# Mutating a minibinder against a nematode adenylate kinase

A leucine on one helix of the target sits among hydrophobic side chains from the binder, while nearby arginines meet the binder's acidic residues. The target is adenylate kinase isoenzyme 1 from Strongyloididae, and the binder is a 90-residue miniprotein. All structures and outcomes here come from computation rather than measurement, and real binding may differ.

Target sequence: MSLSYGLRDHNIIAIVGGPGAGKKTQCEKFCKKLNYTYVNTGDLLRIELTKDSPRANEIRKLMASNLLVPRDYIENIIMTTMIDSVQGGTKGFILDGYPRDTAQAESFQKKFKPFKRIIYLDVSTPTLTRRLLDKGRATGRNDLTDDVVQRRLRNFKEITMPFVESYKKKGTCVSVNGENTEDAVSNDIEKLLN

Starting binder: MSNRERAIELARRYTRLIDAGDRAGIEAIREELLELAPDNAVAHVVLIVSLSPNPEDIDVEIDEETESLVVYDEDGDELLRLPLDAKPPR

The two are predicted to dock like this:
Amino acid sequence: MSLSYGLRDHNIIAIVGGPGAGKKTQCEKFCKKLNYTYVNTGDLLRIELTKDSPRANEIRKLMASNLLVPRDYIENIIMTTMIDSVQGGTKGFILDGYPRDTAQAESFQKKFKPFKRIIYLDVSTPTLTRRLLDKGRATGRNDLTDDVVQRRLRNFKEITMPFVESYKKKGTCVSVNGENTEDAVSNDIEKLLN
Amino acid sequence: MSNRERAIELARRYTRLIDAGDRAGIEAIREELLELAPDNAVAHVVLIVSLSPNPEDIDVEIDEETESLVVYDEDGDELLRLPLDAKPPR
Repeated sequence: MSLSYGLRDHNIIAIVGGPGAGKKTQCEKFCKKLNYTYVNTGDLLRIELTKDSPRANEIRKLMASNLLVPRDYIENIIMTTMIDSVQGGTKGFILDGYPRDTAQAESFQKKFKPFKRIIYLDVSTPTLTRRLLDKGRATGRNDLTDDVVQRRLRNFKEITMPFVESYKKKGTCVSVNGENTEDAVSNDIEKLLN
Repeated sequence: MSNRERAIELARRYTRLIDAGDRAGIEAIREELLELAPDNAVAHVVLIVSLSPNPEDIDVEIDEETESLVVYDEDGDELLRLPLDAKPPR
């Protein structure tokens, strides 16, 4: 049975961009304006890590019994969040942190519904590098070195960019220049969602 | 080796597997984490992190100075700081 029946009237948007691209800042601003729900996998992970979670305990028991494929864990959390938000009156969704590759995108669309749009927030590698190193210094992370930053950016380029390029060819993914001012980026995103 | 020491070693091994891009090793370590997680908060946290959609974007570190397991998101923001002797969730 399709799990998309509760979501049939809601557009589902994905945002994709390298680490440091500014996705969260843009999505939170836009979602407040339009009564969209921002679904960020980092935020969901924080909740799962910091609270007693019957869902995590249940999934762990099912994995021990070989009854649940581990790859479904995050999709179930995303689905639950989206369904709860429909009951709360949301008008749409922006997903950040998922999907990050073609396999994830195809799995989501098969289980739920097609993405209305995938937004690639395009920021150059030198700018992403600078932003991540500056963030590490500002937060006192001595271990966020240039080597760590370069590994993350290489992983984005090698794993996520092929997905972005594939969906651009399909017409679903559209680039937004993420090096523009915060307001200009927000205006460009808003135009894509109207 | 005690379960506490084993969980700390697994957290360090997990970080090395992530840095190497070793997906098969990450799948294998989940079985060890699953065994320890009911009784060990460090193993529980690393298990949940390993199940995120892109675990390569999450940093798991042992902070020796505060004797904590620390989890960071892709932008370097702290998601969790957990004492190494923390009790598992109920």

In the starting model, the binder's Val45, Ile48, Val49 and Leu80 surround that leucine, target Leu49. Each variant is compared with the reference, the best design up to that point. Mutated positions always belong to the binder.

## Asp57 to Pro and Asp73 to Leu

With Asp57 to Pro and Asp73 to Leu, the modelled complex seems more loosely bound. Proline gives up the salt bridge from loop position 57 to target Arg100, while Leu73, also in a loop, only grazes target Gly42 and Arg46. The lost charge pair is a plausible cause, though the mutations are not separated. The starting design remains the reference.

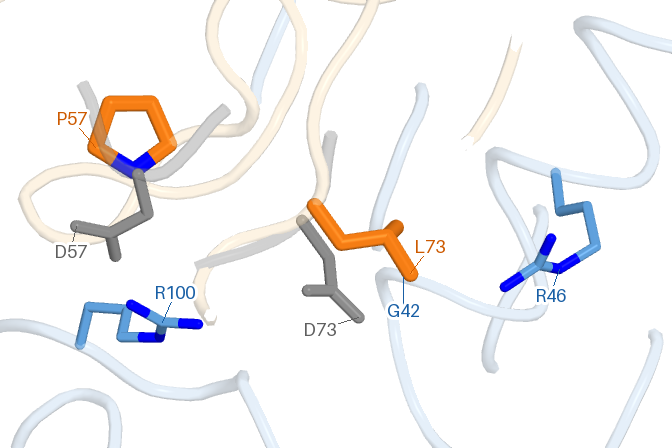
Asp73 to Leu and Asp57 to Pro near target Gly42, Arg46 and Arg100, with old side chains gray, new ones orange and target residues blue. Here and below, any dashes link polar atoms that lie close in one sampled model; the description keeps to bonds found in a majority of the models.

## Pro53 to Ala, Glu56 to Leu and Gly76 to Met

Together, the loop mutations Pro53 to Ala, Glu56 to Leu and Gly76 to Met are predicted to make the binder hold its target better. Ala53 keeps a backbone hydrogen bond to target Gln104 but loses proline's packing on Ile74 and Tyr98. Leu56 gains backbone hydrogen bonds to target Arg151 and Asn155. Where glycine made little contact, Met76 lies against target Leu144, Val148 and Arg152 and forms a backbone hydrogen bond with Arg141. This added nonpolar contact may help, but the credit belongs to the set. All three are carried forward.

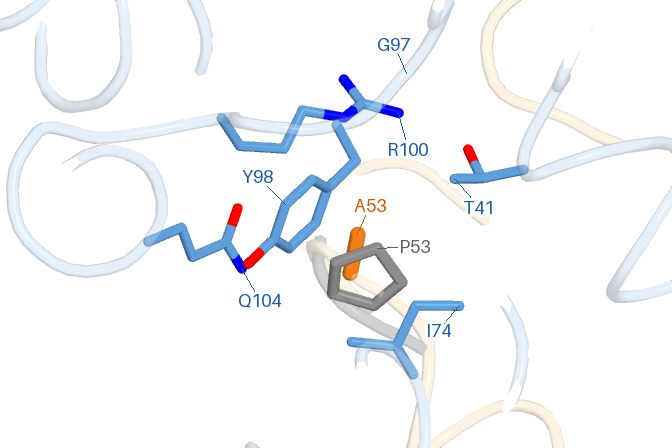
Pro53 to Ala among target Thr41, Ile74, Gly97, Tyr98, Arg100 and Gln104.

## Arg23 to Ala

If Arg23 to Ala is introduced, the target is expected to find the binder an essentially unchanged partner. The arginine, in helix 2, only brushes target Ile159, so alanine has little to lose. Arg23 stays.

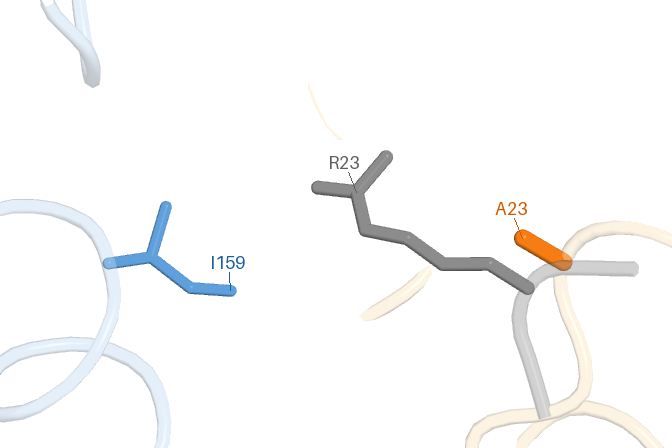
Arg23 to Ala beside target Ile159.

## Ile18 to Val, Ser52 to Gly and Glu74 to Arg

The computed verdict on Ile18 to Val, Ser52 to Gly and Glu74 to Arg is reduced binding. Position 18 in helix 1 and loop position 52 touch the target only lightly, before and after. Glu74, in a loop, forms salt bridges with target Lys23 and Arg100 despite lying near Asp96. Arginine pairs with that aspartate but faces both positive residues, which probably makes it a poor exchange. None is kept.

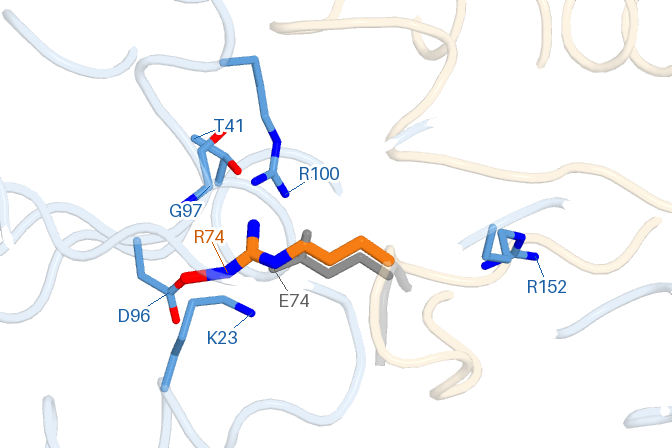
Glu74 to Arg among target Lys23, Thr41, Asp96, Gly97, Arg100 and Arg152.

## Tyr72 to Phe

Tyr72 to Phe yields no predicted change from the reference. Either ring on strand 2 rests against target Arg141, suggesting that the hydroxyl adds little. Tyrosine is retained.

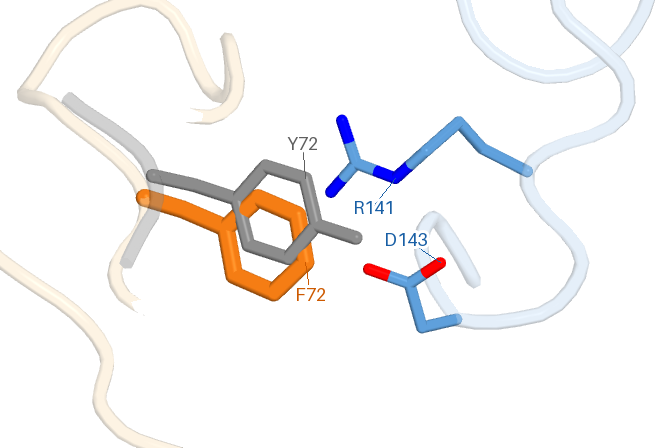
Tyr72 to Phe beside target Arg141 and Asp143.

## Leu80 to Phe

The Leu80 to Phe variant is predicted to bind more tightly than the reference. From strand 3, leucine touches target Leu49, whereas phenylalanine also reaches Thr50. The broader ring probably covers more of this helix surface, and the variant becomes the reference.

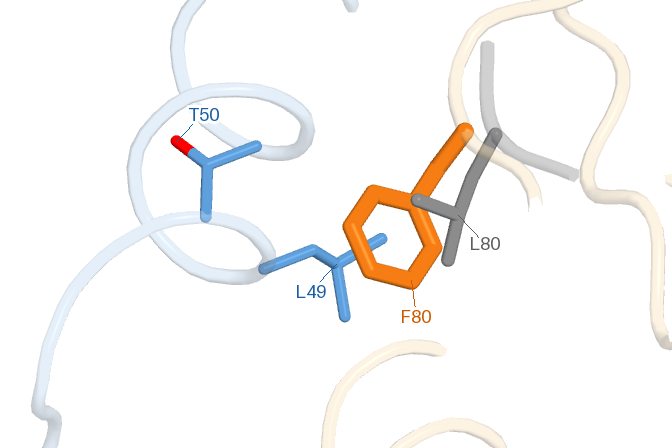
Leu80 to Phe against target Leu49 and Thr50.

## Ile18 to Val and Tyr72 to Arg

With Ile18 to Val and Tyr72 to Arg, the modelled complex seems more tightly bound. Val18 loses a faint contact with target Asn155, and Arg72 still lies against target Arg141, now bringing like charges together. These contacts do not explain the gain, although elsewhere the binder's Val49 and Val71 settle onto target Leu49. Both mutations are carried forward.

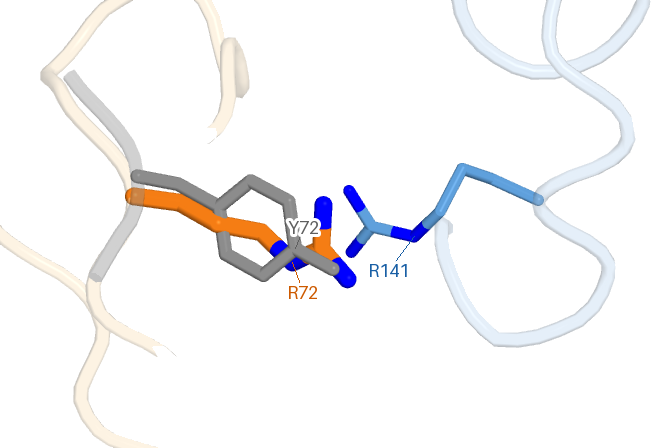
Tyr72 to Arg beside target Arg141.

## Leu79 to Gln

Leu79 to Gln makes predicted binding much worse. Leucine on strand 3 packs against target Gly42 and Leu45 and has a backbone hydrogen bond with Arg46. Glutamine hydrogen-bonds to the Gly42 backbone and touches Arg46, but leaves Leu45. The binder's Leu34 also loses target Ile59 and Arg60. A polar amide apparently cannot replace the hydrophobic packing, and Leu79 stays.

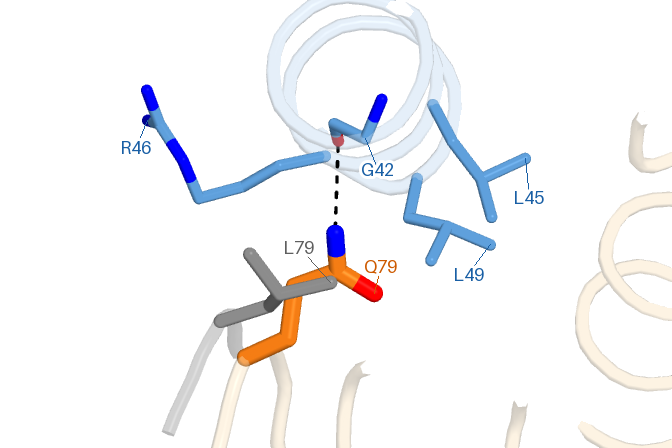
Leu79 to Gln among target Gly42, Leu45, Arg46 and Leu49.

## Leu51 to Gln

If Leu51 becomes Gln, the target is expected to find the binder a looser partner. Leucine in helix 3 contacts target Ile59, Pro70 and Tyr73; glutamine keeps Tyr73 and reaches Val69 but loses the others. This largely nonpolar patch probably offers little to compensate for taking an amide out of water. Leucine is retained.

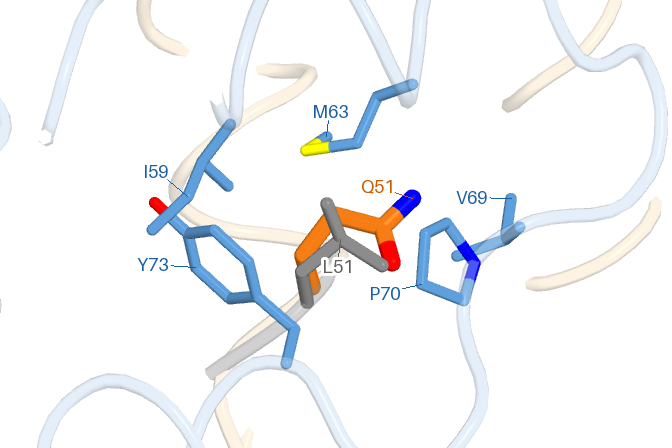
Leu51 to Gln among target Ile59, Met63, Val69, Pro70 and Tyr73.

## Pro38 to Arg, Val45 to Tyr and Asp75 to Leu

For Pro38 to Arg, Val45 to Tyr and Asp75 to Leu, the prediction is reduced binding. Loop position 38 loses its packing on target Ala56 and Asn57, while Tyr45 in helix 3 keeps valine's contact with target Leu49. Leu75, in another loop, rests on target Lys135 but lacks aspartate's hydrogen bonds to that residue and the Gly20 backbone. The binder also shifts on the target, making blame hard to assign. The reference stands.

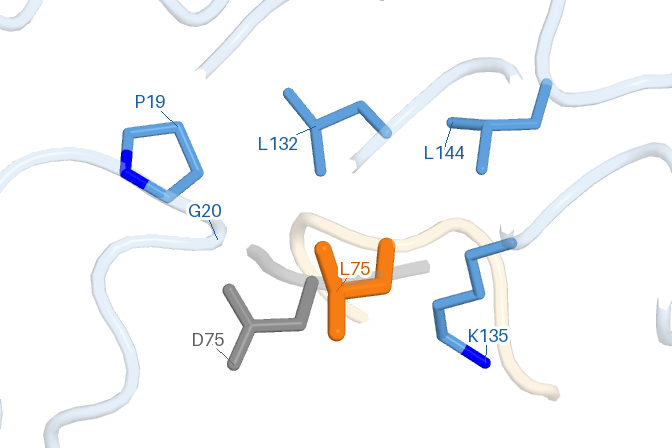
Asp75 to Leu among target Pro19, Gly20, Leu132, Lys135 and Leu144.

## Thr15 to Ser and Pro89 to Arg

Thr15 to Ser with Pro89 to Arg is computed to be about level with the reference. Position 15 in helix 1 has no stable target contact either way. In the terminal loop, Arg89 trades proline's packing on target Asp52 for hydrogen bonds to the backbone of target Leu49 and Lys51, apparently an even exchange. Neither is adopted.

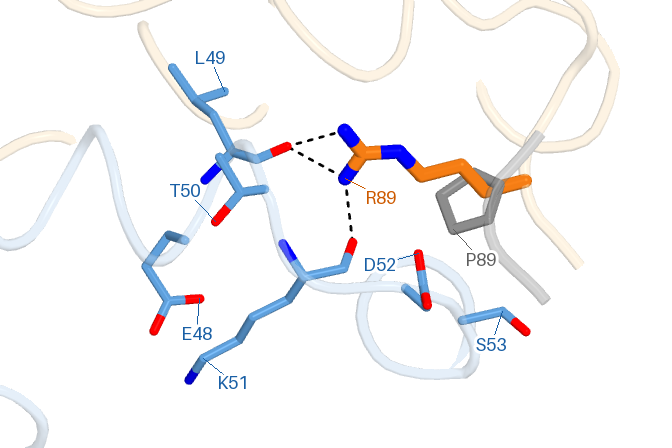
Pro89 to Arg beside target Glu48, Leu49, Thr50, Lys51, Asp52 and Ser53.

## Phe80 to His

The Phe80 to His variant is predicted to bind less tightly than the reference. Histidine still touches target Leu49 and Thr50 and adds a hydrogen bond to the Leu49 backbone. Taken with the earlier leucine, this suggests that the position rewards a large nonpolar surface more than an extra polar bond. Phe80 stays.

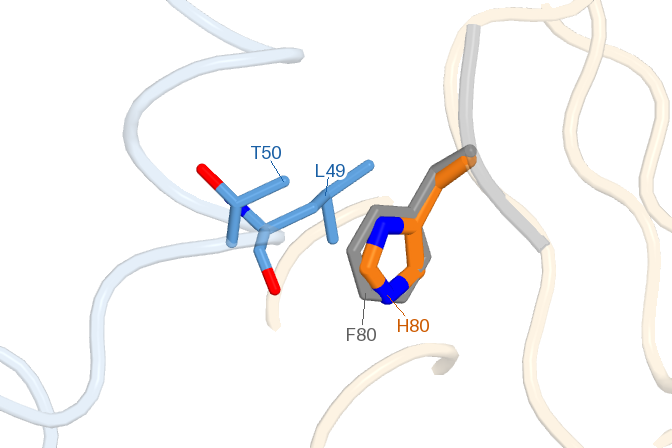
Phe80 to His against target Leu49 and Thr50.

## Arg30 to Leu

With Arg30 to Leu, the modelled complex seems just as tightly bound. Both side chains reach from helix 2 to target Pro70, so the contact probably needs only their aliphatic portions. Arg30 is retained.

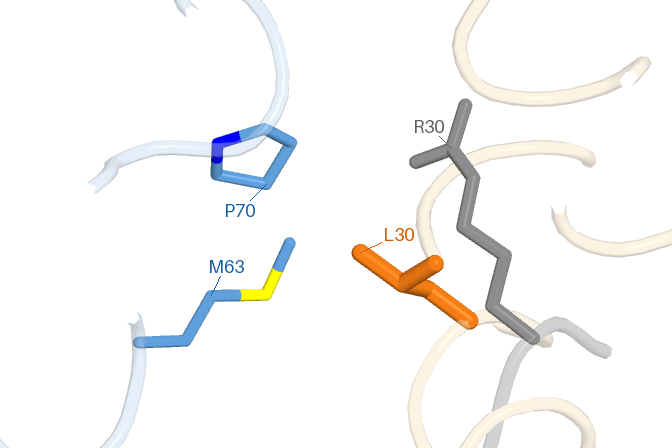
Arg30 to Leu near target Met63 and Pro70.

## Ala37 to Arg, Ser52 to Ala and Leu56 to Val

Ala37 to Arg, Ser52 to Ala and Leu56 to Val together make the binder a worse predicted match for the target. Arg37, in helix 2, replaces a faint contact with target Ala56 by a hydrogen bond to Asn57. Position 52 moves from target Leu45 to Tyr73. Val56 touches target Asn155 but lacks the backbone hydrogen bond to Arg152 that Leu56 now makes. A disturbed loop could be responsible, though no mutation is isolated. None is kept.

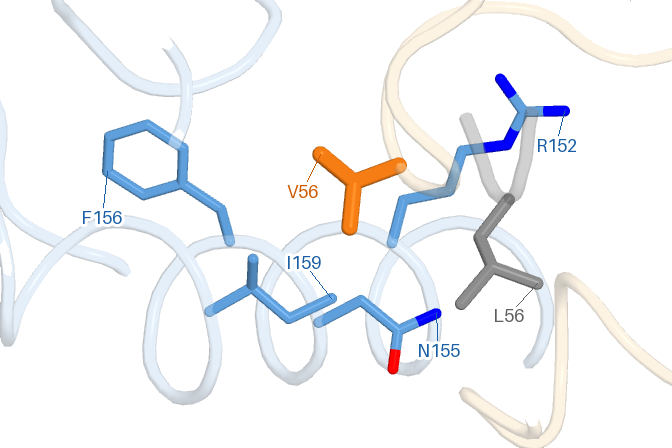
Leu56 to Val near target Arg152, Asn155, Phe156 and Ile159.

## Arg72 to Tyr

If Arg72 reverts to Tyr, the target is expected to find the binder much the same partner. Tyrosine preserves the packing on target Arg141 and removes the like-charge pairing. The earlier gain alongside Val18 therefore cannot safely be credited to arginine, although Arg72 stays in the reference.

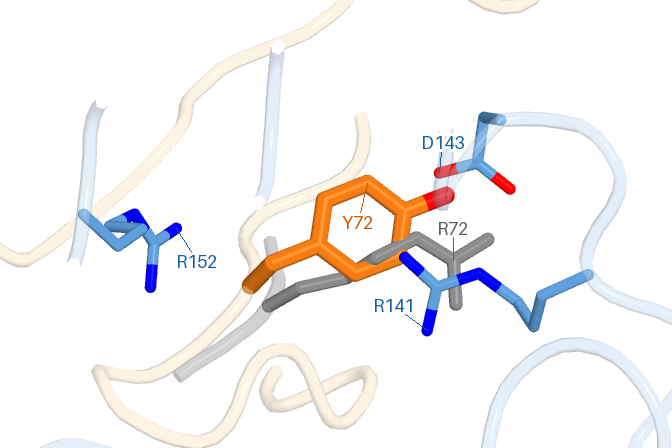
Arg72 to Tyr near target Arg141, Asp143 and Arg152.

## Leu56 to Arg and Arg90 to Asn

The computed verdict on Leu56 to Arg and Arg90 to Asn is weaker binding. Arg56 lies against target Asn155 and Ile159 but, like valine, loses the backbone hydrogen bond to Arg152. At the binder's end, Asn90 loses a backbone hydrogen bond to target Asp52. Either loss could matter, and the reference is unchanged.

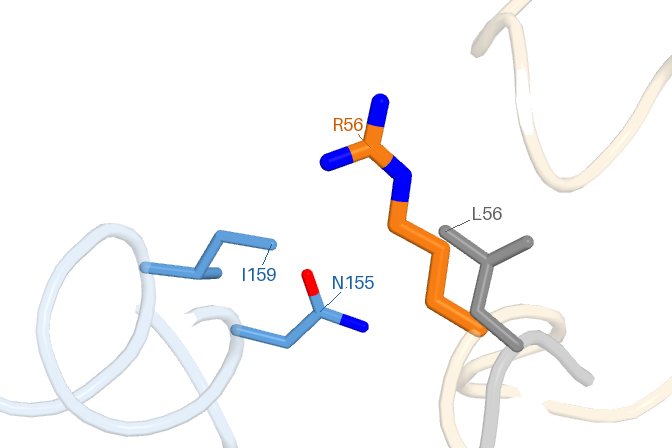
Leu56 to Arg beside target Asn155 and Ile159.

## Val45 to Trp and Ala53 to Ile

Val45 to Trp with Ala53 to Ile marks a large predicted regression from the reference. Trp45 extends beyond target Leu49 to Thr50 and Ala56. Ile53 keeps alanine's current contacts with target Thr41, Tyr98 and Gln104 and adds Ile74 and Ile78. However, the binder's Leu34 loses target Ile59 and Arg60, and its Pro38 loses Asn57. The added bulk may prevent the rest of the interface from closing. Neither is adopted.

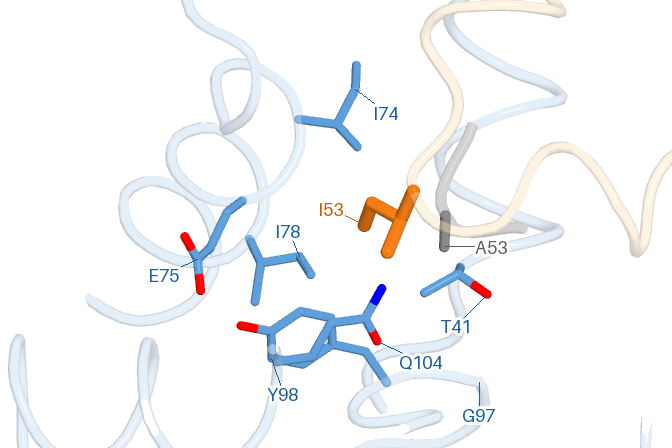
Ala53 to Ile among target Thr41, Ile74, Glu75, Ile78, Gly97, Tyr98 and Gln104.

## Leu34 to Gln, Val45 to Trp and Ile48 to Tyr

The variant with Leu34 to Gln, Val45 to Trp and Ile48 to Tyr is predicted to bind far less tightly than the reference. Position 34 in helix 2 leaves target Ile59, Arg60 and Met63 for Asn66 and the Leu67 backbone. In helix 3, Trp45 stays on target Leu49, while Tyr48 spreads from it to Leu45, Ile59 and Met63. The binder shifts, perhaps through crowding combined with the loss of a hydrophobic anchor. None is kept.

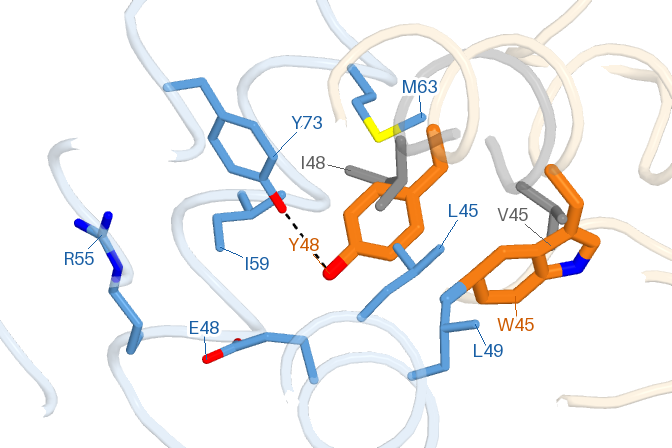
Ile48 to Tyr and Val45 to Trp among target Leu45, Glu48, Leu49, Arg55, Ile59, Met63 and Tyr73.

## The resulting design

The best design combines Ile18 to Val, Pro53 to Ala, Glu56 to Leu, Tyr72 to Arg, Gly76 to Met and Leu80 to Phe. It is predicted to bind far better than the starting design, and its interface is modelled with confidence.

Final binder: MSNRERAIELARRYTRLVDAGDRAGIEAIREELLELAPDNAVAHVVLIVSLSANPLDIDVEIDEETESLVVRDEDMDELFRLPLDAKPPR

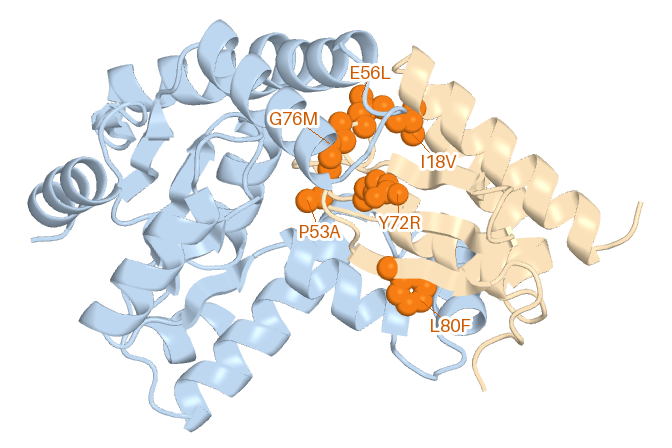
The whole final complex, with the target pale blue, the binder pale orange and side chains that differ from the start as orange spheres.

## What the target asks of a binder

The predictions favor nonpolar side chains over target Leu45, Leu49, Thr50 and the patch formed by Ile59, Pro70 and Tyr73. Single mutations give the firmest evidence: the binder does best with leucine at 51 and 79 and phenylalanine at 80. Polar replacements there are disfavored, even when they add a hydrogen bond.

Evidence from combined mutations is less certain. It favors acidic Asp57 and Glu74 facing target Arg100, with Glu74 also reaching Lys23, and supports keeping the binder's Leu34, Pro38 and Asp75. It also favors the binder's Ala53, Leu56 and Met76 as a set, with the methionine against target Leu144 and Val148. Binder positions 23, 30 and 72 tolerate the alternatives tried.

The predictions argue against a positive charge at binder position 74 and against extra bulk at 45, 48 and 53. Every variant with an aromatic residue at 45 fares worse, though always alongside other mutations. Compact side chains appear preferable there, probably because they let the neighboring hydrophobic contacts form together.